Designing a nanobody against the phage XkdN-like protein

A phenylalanine on a helix of the phage XkdN-like protein is the landmark of this site, with hydrophobic side chains from the nanobody's CDR2 gathered around its ring. All structures and binding changes here are computed, and none has been measured.

Target sequence: MSKLSAFLHPVTTSEEKEVVISNRFQDESGQPVPFKIRALTQEENDAITRQATRRRKEGGQTIEQLDSVDFTRRMVVAATVEPDFSSKELCDGCGVLDPLLVPGKLLLSGEYARLVKEITKLSGFAEQEDEVKN

Starting nanobody: QVQLVESGGGMVQPGGSLRLSCAASGFTISDYDMSWVRRAPGKGPEWVSYIFNFANFAIYADSVKGRFTISRDNAKNTLYLQMNSLKPEDTALYYCARVAGPFSPEFGYWGQGTQVTVSS

Numbering runs sequentially along each chain, with no antibody scheme. The landmark is target Phe71, initially contacted by binder Phe52, Phe57 and Ile59. Each variant is built on the best design so far, the incumbent, and its mutations carry forward only if it takes over.

With S30T/F57E, binding is expected to fall sharply relative to the starting design. Binder Ser30 in CDR1 only grazes target Gln128, whereas Phe57 lies against target Asn45, Phe71, Met75, Thr120 and Phe125. The variant has no reliable pose. A charge in that largely nonpolar patch is the likelier cause, though the mutations are not separated.

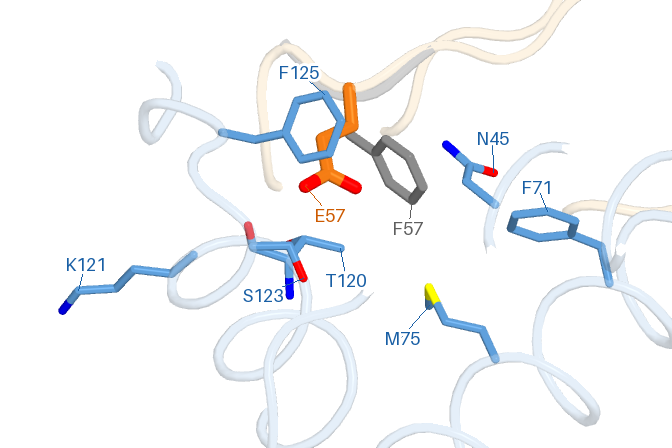
F57E overlaid on the earlier pose, with the old side chain gray, the new one orange, and target residues including Phe71, Met75 and Phe125 blue. The close-ups each come from a single predicted structure, whose polar contacts are dashed; the discussion ignores those that don't recur across predictions.

It would seem that F57E/F103M leaves predicted affinity much lower. Binder Phe103 in CDR3 starts against target Tyr112 and Ala113, and the variant cannot be placed with confidence. The recurrence of Glu57 strengthens the suspicion against it.

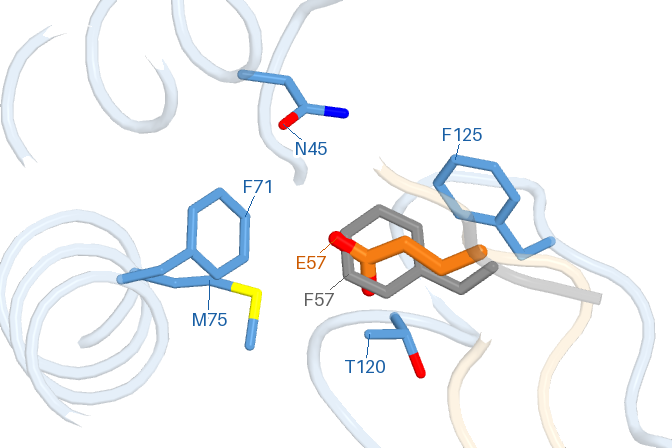
F57E overlaid on the earlier pose, among target Asn45, Phe71, Met75, Thr120 and Phe125.

For F52M/I59V, modelled affinity declines. Both original side chains touch target Phe71, and binder Ile59 also reaches target Leu66. No dependable pose emerges, but removing a ring and shortening a neighbouring side chain plausibly loosens this cluster.

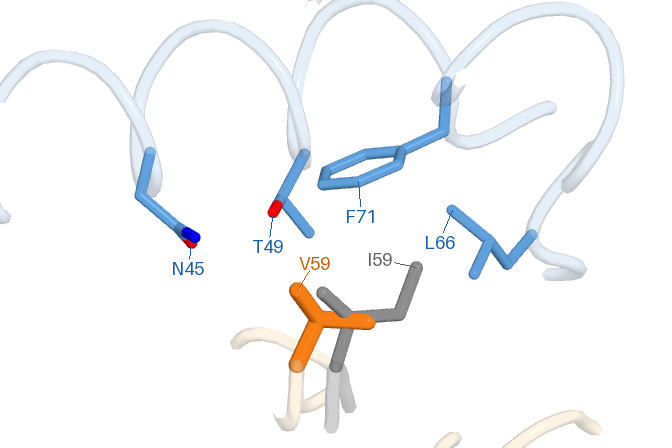
I59V beside target Leu66 and Phe71.

With F54L/F103P, binding is expected to decrease. Binder Phe54 in CDR2 rests on the target helix bearing Val116, Lys117 and Thr120. Leucine offers less surface and proline constrains CDR3, so either could contribute, and the new arrangement is uncertain.

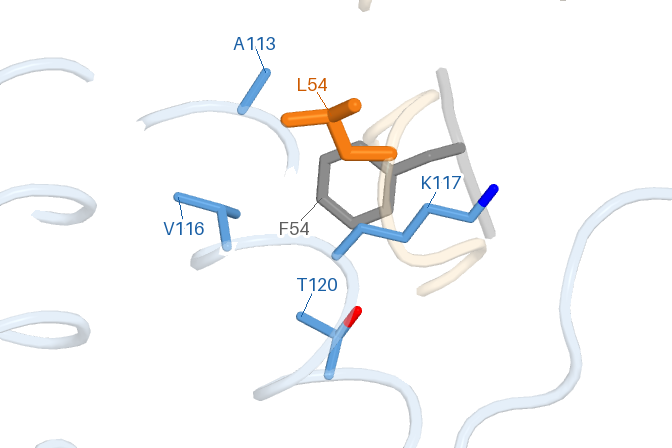
F54L overlaid on the earlier pose, near target Val116, Lys117 and Thr120.

I59L/P105S appears to leave predicted affinity higher, and it becomes the incumbent. Binder Leu59 keeps the contacts with target Leu66 and Phe71. In CDR3, Pro105 gives up its packing against target Val69, and serine only skims that region. Binder Tyr50 gains a hydrogen bond to target Ser68, while some framework contacts with target Glu58 and Glu64 disappear. A better-fitting leucine or a freer loop could explain the gain.

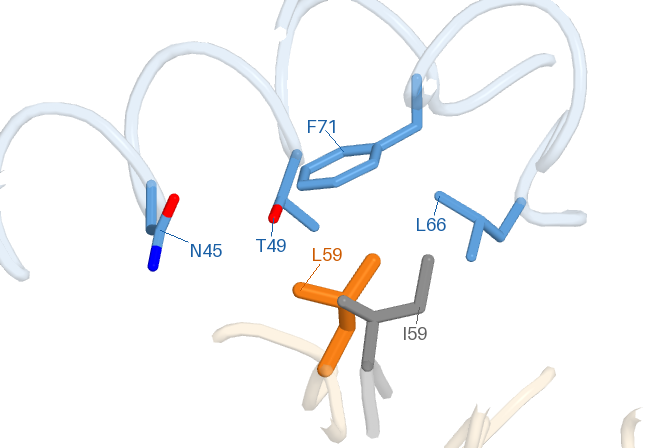
I59L with target Asn45, Thr49, Leu66 and Phe71.

For N56L, computed affinity holds about steady, so the incumbent stays. This CDR2 position hydrogen bonds to target Ala126 backbone to backbone, which leucine can do too. Its added packing against target Glu129 brings no evident benefit.

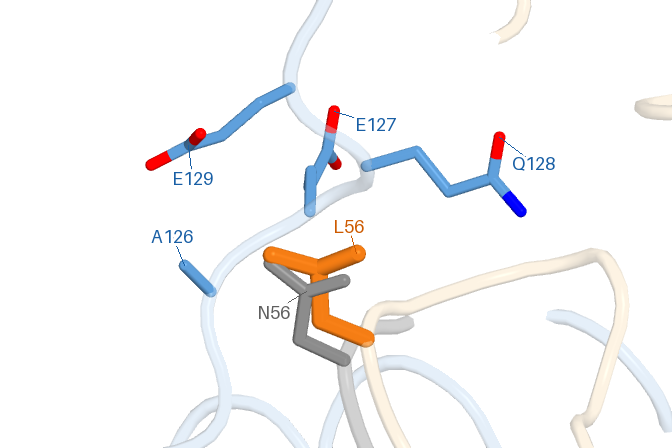
N56L beside target Ala126 through Glu129.

With D31S/S104V, binding is expected to increase, and both mutations carry forward. Binder position 31 in CDR1 has no stable contact before or after. In CDR3, Ser104 has none either, while valine brushes target Ser68 and Val69. Such light contact does little to explain the gain.

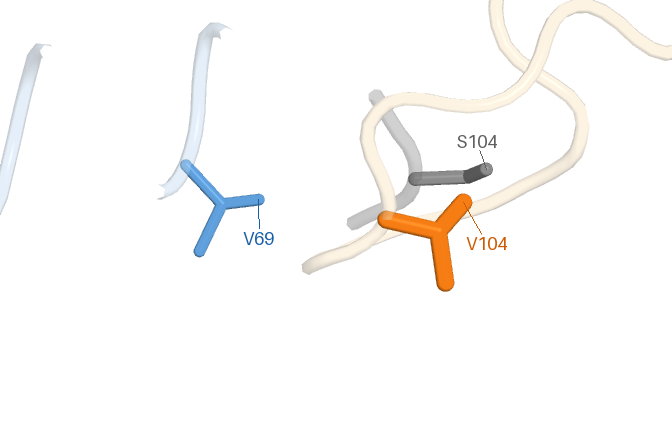
S104V near target Val69.

It would seem that N56I leaves predicted affinity lower. The backbone bond to target Ala126 survives, but binder Pro45 loses its packing against target Ile63. Since leucine is tolerated here, isoleucine's branching next to the backbone may be the difficulty.

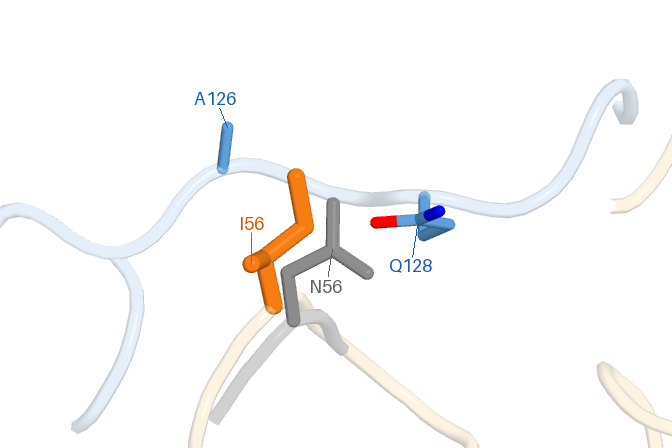
N56I with target Ala126 and Gln128.

For A55S/N56V, modelled affinity declines. Binder Ser55, like alanine, only skims the target. Val56 keeps the backbone bond and adds packing against target Phe125 and Ala126, and binder Phe57 regains target Asn45. However, binder Pro45 leaves target Ile63, and binder Trp47 loses its backbone bond to target Glu64. Valine is also beta-branched, which fits the same inference, though serine may contribute.

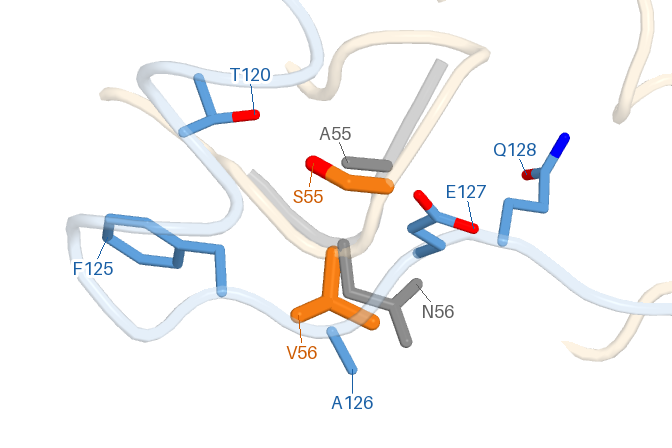
A55S and N56V near target Thr120 and Phe125 through Gln128.

With F57L/S105N, binding is expected to decrease. Binder Leu57 retains target Phe125 but no longer reaches Phe71, Met75 or Thr120. Binder position 105 trades packing against target Asp67 for packing and a hydrogen bond with target Gln65, while framework packing along the target strand thins. Hydrophobicity alone seems insufficient at 57, where the ring spans more of the site.

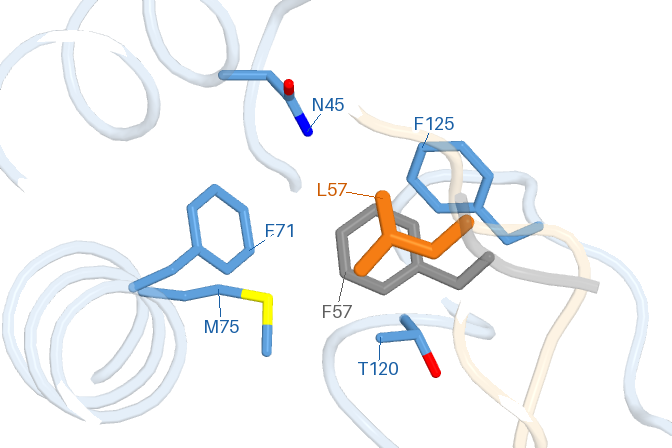
F57L among target Phe71, Met75, Thr120 and Phe125.

A55G/L59I appears to leave predicted affinity far lower. Binder Ala55 has only glancing contacts, Leu59 sits against target Leu66 and Phe71, and the variant has no trustworthy pose. Glycine may make CDR2 too flexible, and the return to isoleucine may add to the cost.

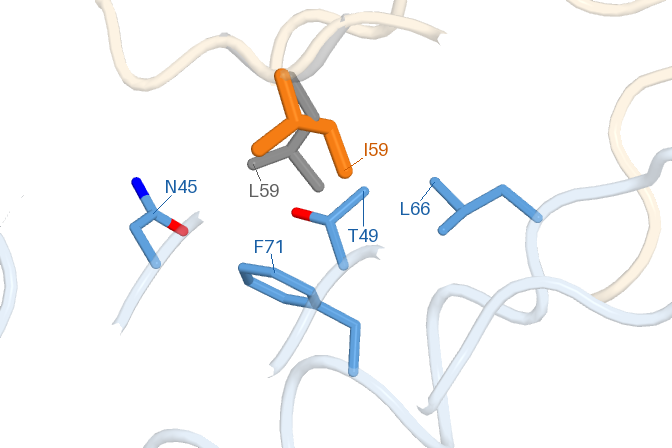
L59I beside target Leu66 and Phe71.

For F54D/A55F, computed affinity drops steeply, with no convincing placement. Aspartate replaces the binder ring lying on target Val116, Lys117 and Thr120, while phenylalanine adds bulk where alanine skims the target loop around Ala126. Lost packing, crowding or both could be responsible.

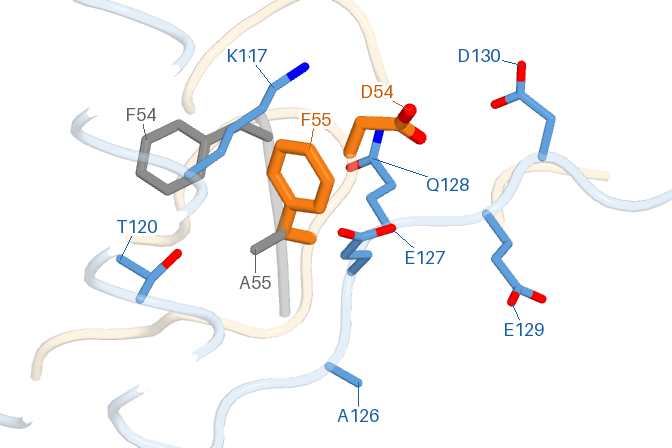
F54D and A55F overlaid on the earlier pose, near target Lys117, Thr120 and Ala126 through Asp130.

With F52Y alone, binding is expected to decrease greatly. Binder Phe52 nestles against target Ser68 and Phe71, and adding just a hydroxyl leaves the pose unresolved. Presumably the site accommodates the extra length or polarity poorly.

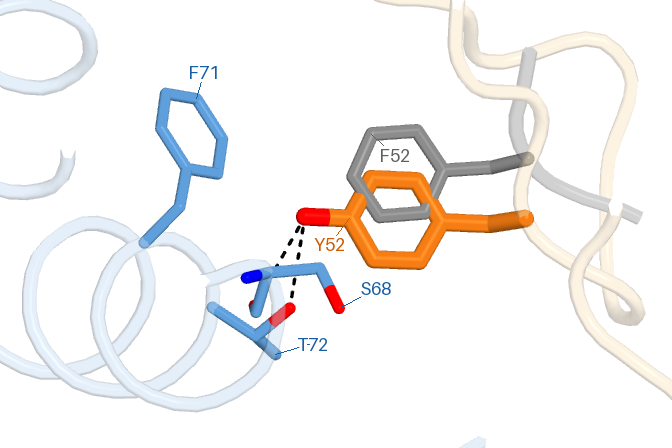
F52Y with target Ser68, Phe71 and Thr72.

It would seem that L59I/V104T leaves predicted affinity lower. Binder Ile59 still meets target Leu66 and Phe71, but Thr104 loses valine's light touch on target Ser68 and Val69. The framework also loses packing against target Ile63 and a backbone bond to target Glu64. This fits a preference for leucine at 59 without isolating it.

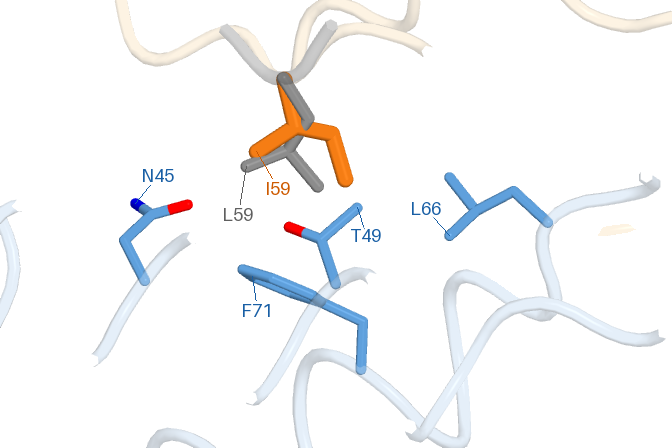
L59I among target Asn45, Thr49, Leu66 and Phe71.

For F103G, modelled affinity improves, giving a new incumbent. By this stage binder Phe103 only grazes target Val69, and glycine does the same, so contacts do not explain the result. Shedding an underused ring may let CDR3 settle more easily.

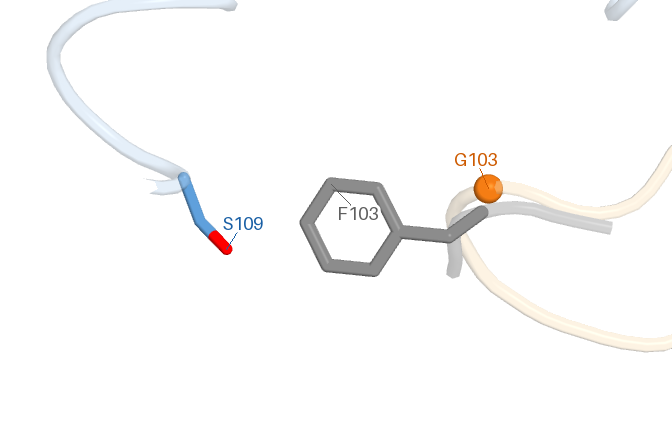
F103G with target Ser109.

With I51R/F52Y, binding is expected to fall sharply. Binder Ile51 has no stable target contact, whereas arginine forms a salt bridge with target Glu131. Tyr52 hydrogen bonds to target Thr72 but gives up the packing against target Ser68 and Phe71. The new polar contacts apparently cannot compensate, consistent with F52Y alone.

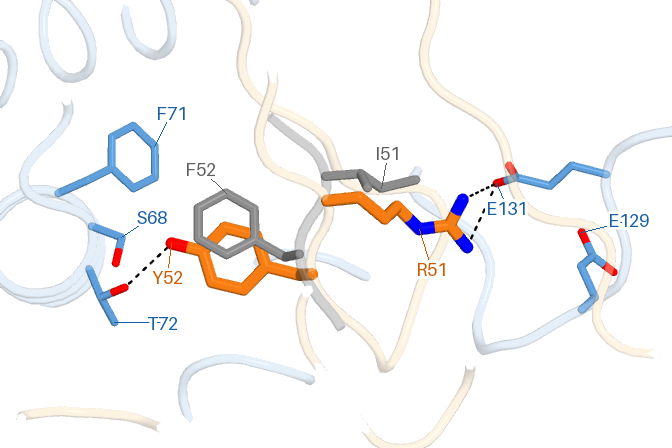
I51R and F52Y near target Ser68, Phe71, Thr72 and Glu131.

L59R/E106T appears to leave predicted affinity much lower, and no reliable pose remains. Binder Glu106 in CDR3 merely brushes target Gln65, so suspicion falls on arginine, which brings a charge to where leucine meets target Leu66 and Phe71.

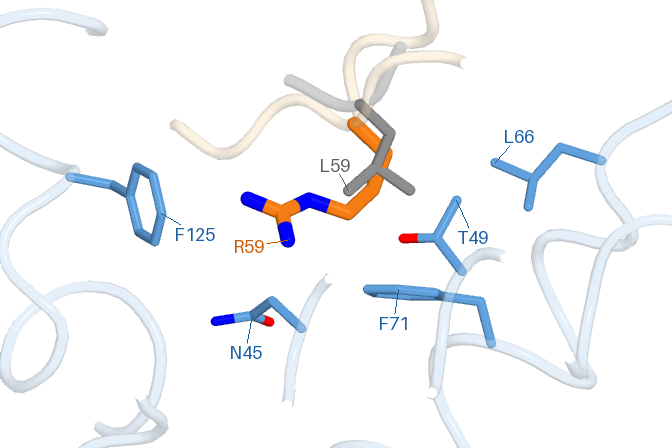
L59R near target Leu66, Phe71 and Phe125.

For F57P/S105T, computed affinity declines heavily, and the binder's placement is uncertain. Proline removes the ring spanning target Phe71, Met75, Thr120 and Phe125 and restricts the backbone. That probably matters more than adding a methyl to binder Ser105, which lies against target Asp67 and Ser68.

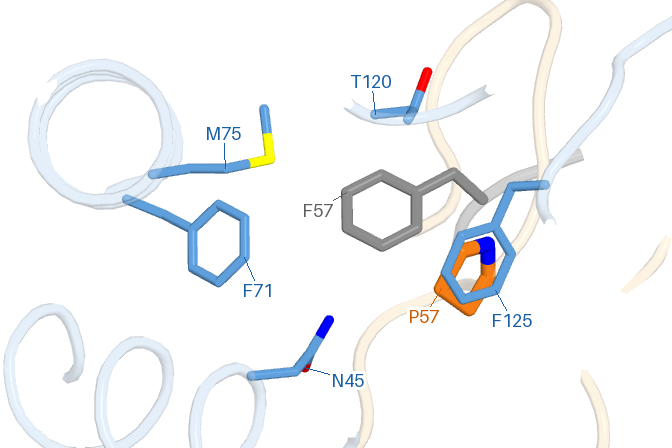
F57P overlaid on the earlier pose, among target Phe71, Met75, Thr120 and Phe125.

The best design overall carries D31S/I59L/F103G/S104V/P105S. It is predicted to bind far better than the start, with moderate confidence in the modelled interface.

Final nanobody: QVQLVESGGGMVQPGGSLRLSCAASGFTISSYDMSWVRRAPGKGPEWVSYIFNFANFALYADSVKGRFTISRDNAKNTLYLQMNSLKPEDTALYYCARVAGPGVSEFGYWGQGTQVTVSS

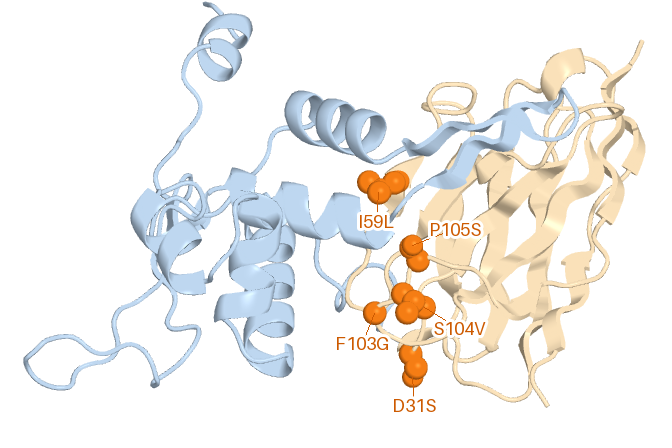
The whole final complex, with the target pale blue, the binder pale orange, and side chains that differ from the start as orange spheres.

The predictions favor a hydrophobic CDR2 face around target Phe71. That means phenylalanine at binder 52, phenylalanine at 57 reaching across to target Met75, Thr120 and Phe125, and leucine at 59 against target Leu66. Binder Phe54 covers the target helix at Val116 and Lys117, and binder Tyr50 hydrogen bonds to target Ser68. The framework, never mutated here, supplies Pro45 and Trp47 along the target strand around Glu64, plus salt bridges from binder Asp62 and Lys65 to target Arg50 and Asp46, respectively.

In CDR3 the predictions favor modest side chains: Gly103, which is tested alone, and Val104 and Ser105, which arrive with other mutations. They disfavor tyrosine at 52 and isoleucine at 56. On the less direct evidence of paired mutations, they also argue against valine at 56, charge at 54, 57 or 59, removing the CDR2 phenylalanine rings, and replacing Ala55.